Side-chain preferences of a nanobody designed against TOL2_C16190

The target is TOL2_C16190, a putative bacterial regulatory protein, or possibly one domain of it. Its site consists of strand residues flanked by helices and loops.

Target sequence: MEPLLLNIGFGNTIVADKIVAILSPNSSPMKRVKDEAKEEKRLIDVTHGRKTRAIIIMESNHVILSSIQPETVSQRFESLVKKEEE

Starting nanobody: QVQLQESGGGLVQAGGSLRLSCAASGSIFSNYVMGWYRQAPGKQRELLASIYLDWLTDYADSVKDRFTISRDNAKNTVYLQINSLKPEDTAVYYCNSAKIFDGTLRFPYWGQGTQVTVSS

The predicted pose of the binder on its target:
Amino acid sequence: MEPLLLNIGFGNTIVADKIVAILSPNSSPMKRVKDEAKEEKRLIDVTHGRKTRAIIIMESNHVILSSIQPETVSQRFESLVKKEEE
Amino acid sequence: QVQLQESGGGLVQAGGSLRLSCAASGSIFSNYVMGWYRQAPGKQRELLASIYLDWLTDYADSVKDRFTISRDNAKNTVYLQINSLKPEDTAVYYCNSAKIFDGTLRFPYWGQGTQVTVSS
Repeated sequence: MEPLLLNIGFGNTIVADKIVAILSPNSSPMKRVKDEAKEEKRLIDVTHGRKTRAIIIMESNHVILSSIQPETVSQRFESLVKKEEE
Repeated sequence: QVQLQESGGGLVQAGGSLRLSCAASGSIFSNYVMGWYRQAPGKQRELLASIYLDWLTDYADSVKDRFTISRDNAKNTVYLQINSLKPEDTAVYYCNSAKIFDGTLRFPYWGQGTQVTVSS
């Protein structure tokens, strides 16, 4: 069974079923999440210099910064699940 | 996915305390939202407390002055300290884990539950 791939902007894809969290970046707890991931070299920034709009946390404990809004990432996830059921 | 085992329930007198444990197996435990729920006979399951990471906690208003959720990531275990117990706290207590997508909990996994009985 091939893994479902979710587009997170700029041609980047991630394995959908390995996503643990899709979060908004604009709170003080999220600053700590980002800072710890960066210090531990688990931070993946795919914003290409644009504003971070979503923080995506993977089962591997990587923290991914995307310029795609959390609700859009979630909607893309739903679209993948719906196609898999068809 | 995380497998969950609750423990620590039992019979306790009103005014007493218990510490419930939820042992998890699986990967990156701290990145799942962990929750404690209870269900009394004939009632709907209700959320009592949740924790994301080791500091993002939330409590139901009815229990926030008596219950404390905590997490030990080294042991992959979530705890619920339940103090000043009343007969109306009698229920099966469940632990769950869930992913969080834009503020919405998704894909919950439930433990089997542990019985708490509070005698008057």

Numbering runs sequentially along each chain and follows no antibody scheme. Every structure and effect reported here comes from computational prediction, not measurement. Each mutant is compared with the working design, the best so far, and its swaps are kept only if it does better.

The first mutant, Y52F, alters a CDR2 tyrosine that rests on target L23. For binding to the target, the swap is predicted to be beneficial, and it joins the working design. Phenylalanine keeps the contact, while binder N31 gains a hydrogen bond to the backbone of target M58. A ring without a hydroxyl probably suits this nonpolar patch.

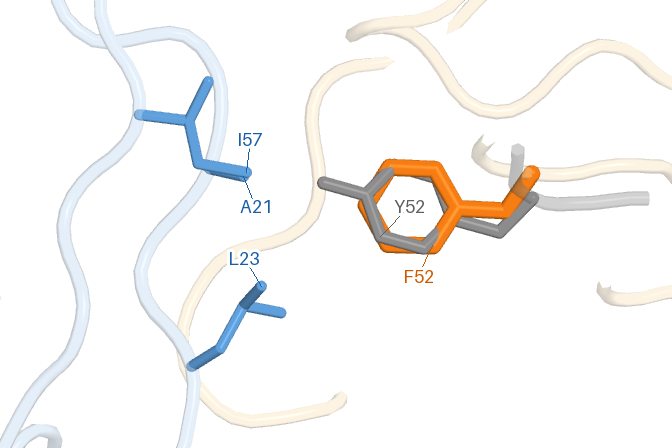
Y52F beside target A21, L23 and I57, with the old side chain gray, the new one orange and the target blue. In every panel, a dashed line is a polar contact in that particular model; the description keeps to bonds found in a majority of the models.

F101L/D102F changes two CDR3 residues. F101 lies against target I19, I22 and F77, while D102 pairs its backbone with target I22 and sits against P70 and the like-charged E71. This variant is likely to bind much less avidly than the working design. Leucine loses I19 and F102 keeps the aspartate's contacts, but their effects cannot be separated here.

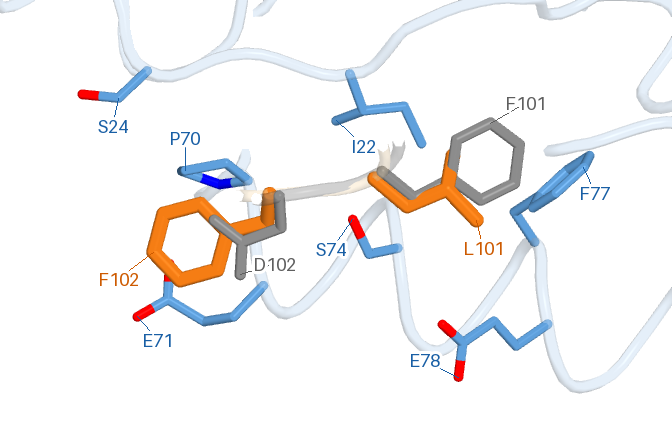
F101L/D102F near target I22, P70, E71 and F77.

D102F alone replaces the acid beside target P70 and E71. Once it is introduced, the predicted interaction weakens sharply. The ring touches target I22, L23, P70 and S74, and the backbone bond survives, so the contacts do not explain the loss. A small polar residue may fit here better, despite the neighboring negative charge.

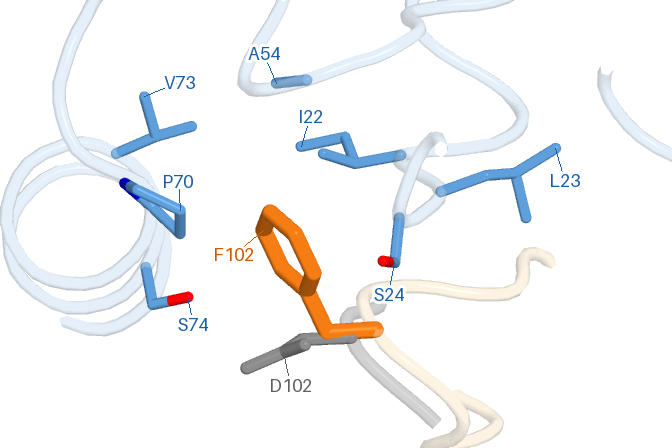
D102F among target I22, L23, P70 and S74.

K99R/D102F combines that swap with one at K99, which hydrogen-bonds to the backbone of target D17 and I19 and touches I19 and V20. Relative to the working design, the pair makes the modelled interaction much weaker. Arginine keeps both bonds, though it and binder F101 lose their packing on I19. D102F could account for the decline by itself.

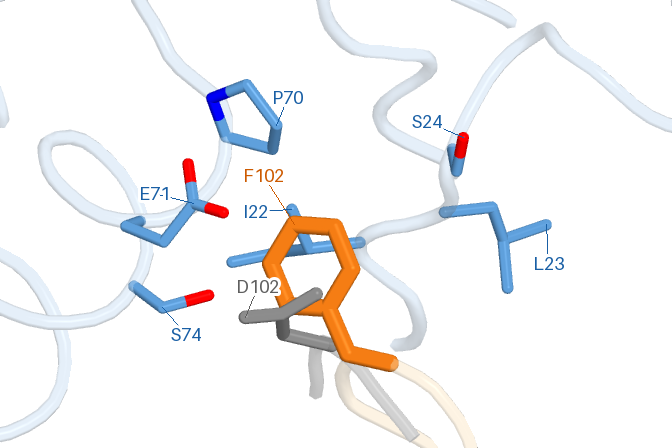
D102F in the double mutant, near target I22, L23, S24 and P70.

L53G/F101S shrinks a CDR2 leucine that grazes target M30, V33 and I57, along with the ring lying on target I19, I22 and F77. In this binder, the pair greatly reduces predicted binding. No reliable arrangement of the complex emerges. Losing the ring's hydrophobic packing is a plausible cause, although glycine may also loosen CDR2.

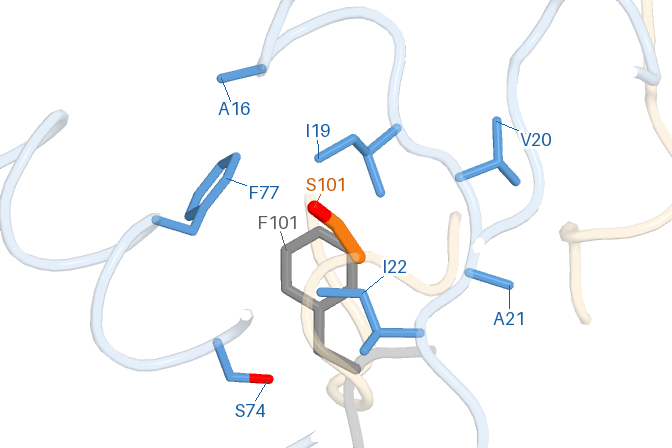
F101S overlaid on the earlier pose, near target I19, I22 and F77.

Y32T/R106S replaces a CDR1 tyrosine that touches target V20 and hydrogen-bonds to E59, and a CDR3 arginine that forms a salt bridge with target E78. For binding, the combination is predicted to be very harmful. The binder cannot be placed with confidence. Both short side chains would probably fall short of their glutamates, and either could be responsible.

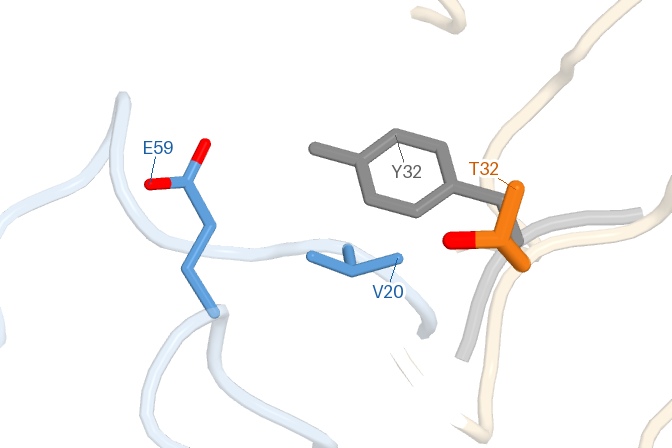
Y32T overlaid on the earlier pose, near target V20 and E59.

I100F alters a CDR3 residue that contacts target A21 and makes backbone hydrogen bonds with V20 and I22, like a neighboring strand in a sheet. The variant is likely to bind far less avidly than the working design. Its position on the target is uncertain, leaving no contacts to explain why.

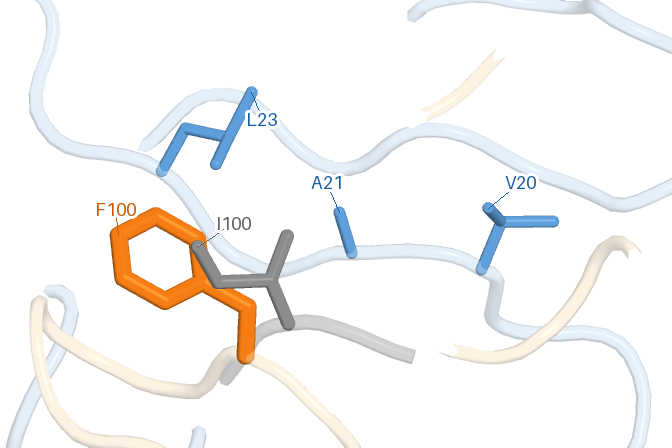
I100F beside target V20, A21 and L23.

N31V/F101W enlarges the ring on target I19, I22 and F77 and replaces a CDR1 asparagine that touches target V20 and I57 and hydrogen-bonds to M58 and N61. Once both are introduced, the computed interaction weakens. Both new residues keep the packing partners, but the two hydrogen bonds vanish, as valine's side chain cannot make them. That may be the cost, though tryptophan's bulk could contribute.

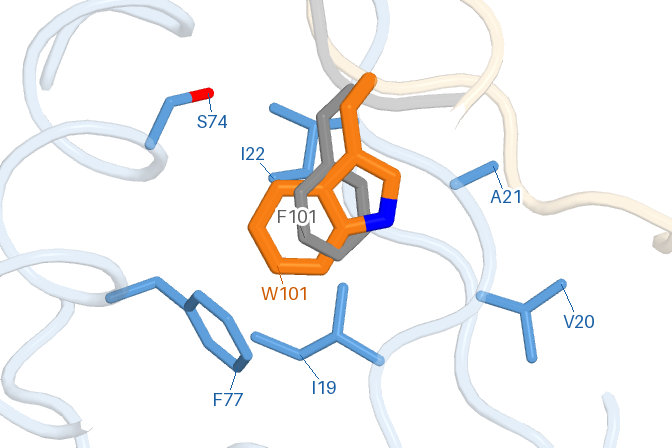
F101W beside target I19, I22 and F77.

D54R/F107Y changes a CDR2 aspartate with no stable target contact and a CDR3 ring resting on target F77. Relative to the working design, the pair makes the predicted interaction stronger, and both swaps are kept. R54 forms a salt bridge with target E36, despite lying near the positive R32. Y107 stays on F77 and adds a hydrogen bond to target E78. Each thus gives a glutamate a partner, and either or both may explain the gain.

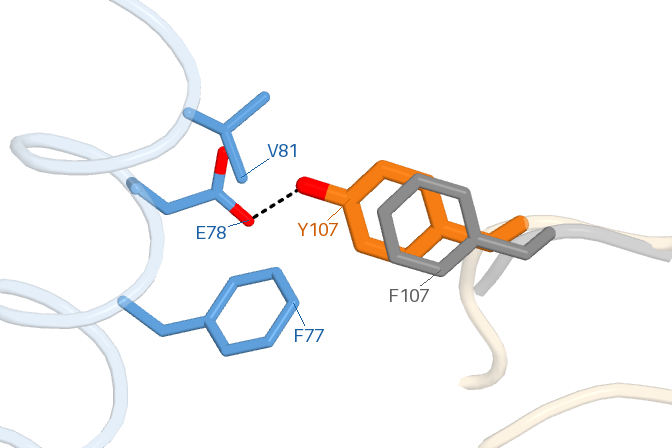
F107Y beside target F77, E78 and V81.

L53M lengthens the leucine that only brushes target M30, V33 and I57. In this binder, the swap is expected to reduce binding. Methionine settles against V33, but neighboring binder R54 loses its salt bridge to target E36, suggesting that the extra packing displaces a more useful contact.

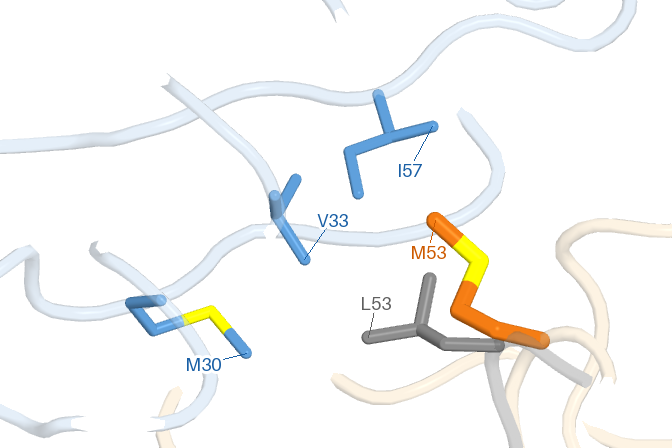
L53M near target M30, V33 and I57.

D102Y/R106N replaces the aspartate beside target P70 and the arginine paired with target E78. For binding, these swaps are predicted to be very harmful. Tyrosine keeps the backbone bond to target I22 and touches P70 and E71, while asparagine finds no lasting partner. Both the ring at 102 and the missing salt bridge are plausible causes.

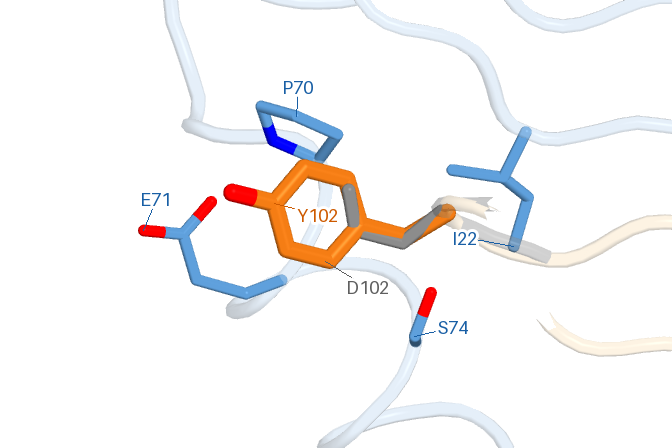
D102Y near target I22, P70, E71 and S74.

F101R puts a positive charge where the ring meets target I19, I22 and F77. This variant is likely to bind much less avidly than the working design. No dependable complex is predicted, presumably because burying a charge among these hydrophobic residues is costly.

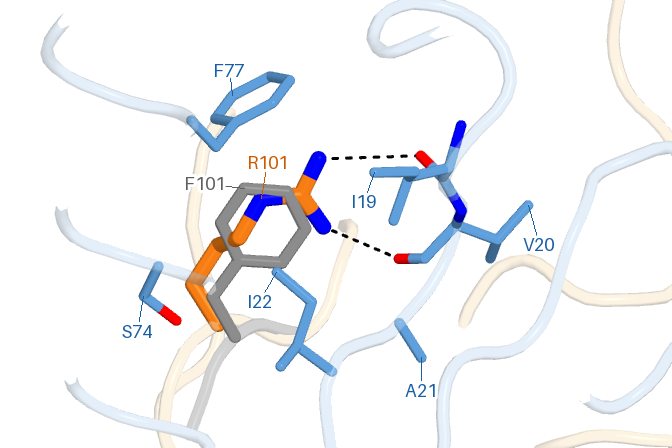
F101R beside target I19, I22 and F77.

I100Y/R106E places a ring at the position touching target A21 and reverses the charge that pairs with target E78. Once the two are introduced, the modelled interaction weakens greatly. The binder has no well-defined placement. Repulsion from E78 is a possible reason, but this mutant alone cannot apportion the effect.

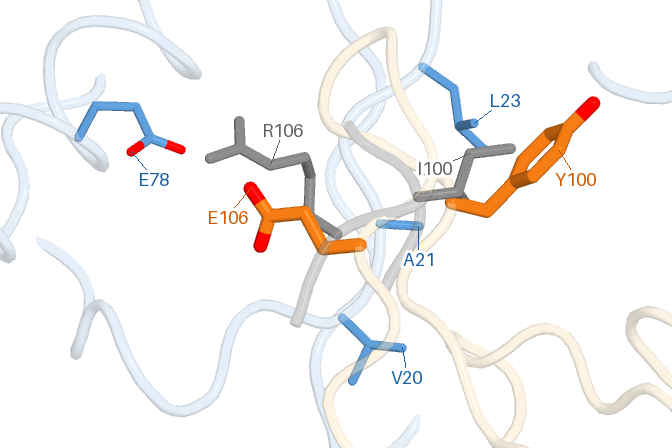
I100Y/R106E overlaid on the earlier pose, near target V20, A21, L23 and E78.

L56F enlarges a CDR2 leucine resting on target P29. Relative to the working design, it makes the predicted interaction neither appreciably stronger nor weaker, so leucine stays. The ring also reaches target M30, but this patch seems to tolerate added bulk without rewarding it.

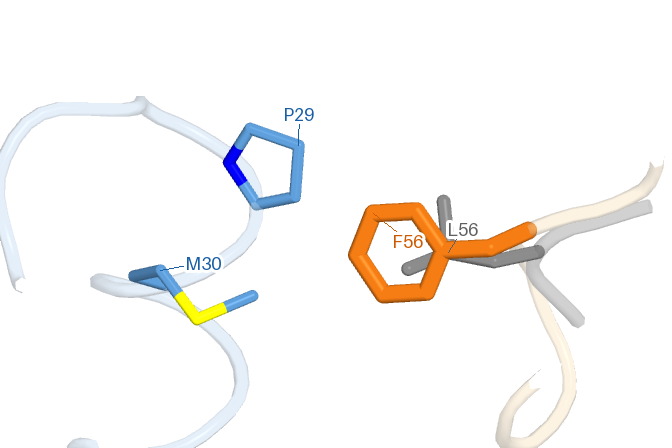
L56F beside target P29 and M30.

I100M substitutes an unbranched side chain for the isoleucine on target A21. In this binder, the swap does little to alter predicted binding and is not kept. Methionine contacts target L23 instead, and the backbone bonds to V20 and I22 persist, which may be what matters most.

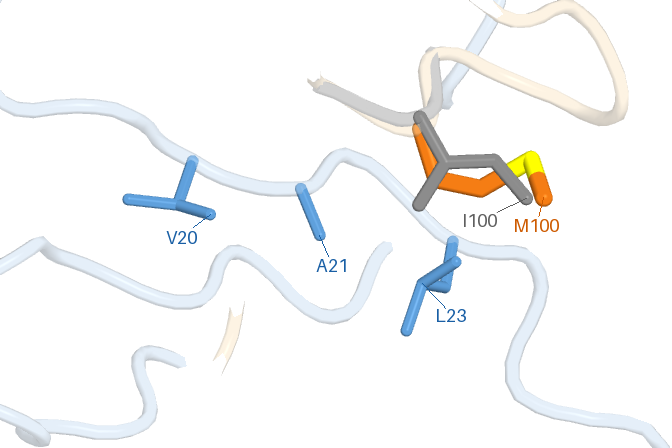
I100M beside target V20, A21 and L23.

I100Y alone replaces the same isoleucine over target A21. For binding, it is predicted to be largely inconsequential, and isoleucine remains. Tyrosine also shifts to target L23 and preserves the backbone bonds. This points to R106E as the main liability in I100Y/R106E. It also suggests that bulk alone does not explain the I100F result, although that swap was made before D54R/F107Y.

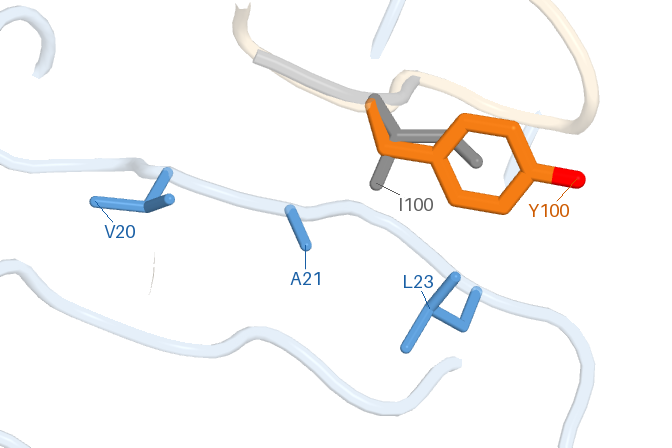
I100Y beside target V20, A21 and L23.

F52T/R54H replaces the ring now lying on target A21 and L23 and the arginine paired with target E36. The variant is likely to bind far less avidly than the working design. The binder shifts, T52 has no stable contact, and H54 lies on target V33 and I57, hydrogen-bonding to N61. Binder N31 loses its contacts with target V20, I57 and N61. Removing both the ring and the salt bridge probably unseats CDR2, and CDR1 with it.

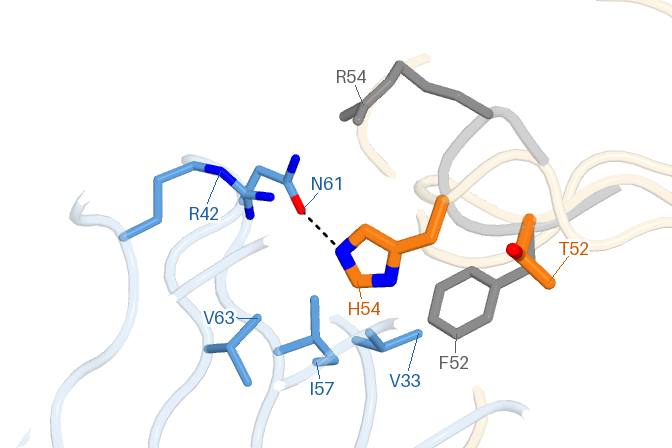
F52T/R54H with the old binder overlaid on the new pose, near target V33, I57 and N61.

The best design overall is Y52F/D54R/F107Y. It is predicted to bind far better than the starting nanobody, though its modelled interface is only moderately certain.

Final nanobody: QVQLQESGGGLVQAGGSLRLSCAASGSIFSNYVMGWYRQAPGKQRELLASIFLRWLTDYADSVKDRFTISRDNAKNTVYLQINSLKPEDTAVYYCNSAKIFDGTLRYPYWGQGTQVTVSS

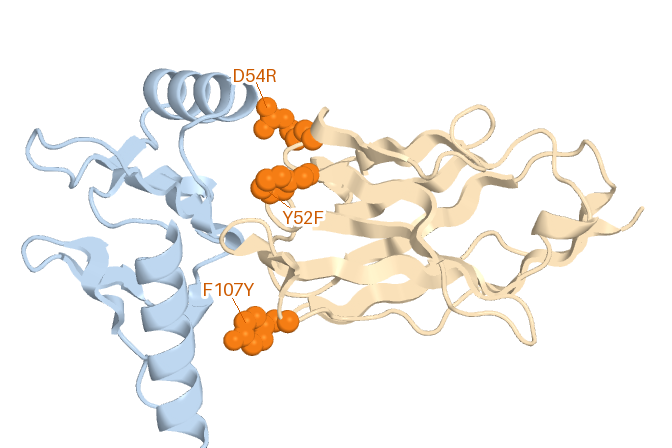
The final complex, with the target pale blue, the binder pale orange and the changed side chains as orange spheres.

The predictions favor a binder whose CDR3 backbone, at positions 100 and 102, pairs with target V20 and I22. Phenylalanine at 101 covers target I19, I22 and F77, and another at 52 covers A21 and L23. Around this core, the favored design meets the target's glutamates with charged or hydrogen-bonding partners: R106 and Y107 for E78, R54 for E36, and Y32 for E59. Binder N31 and K99 add further hydrogen bonds. Most of these polar roles rest on paired swaps and are individually less certain.

Binder position 100 accepts isoleucine, methionine or tyrosine, and 56 accepts leucine or phenylalanine. The predictions argue against a charge at 101, an aromatic ring in place of D102, methionine at 53, phenylalanine at 100 in the background tested and, more tentatively, giving up the positive charge at 106.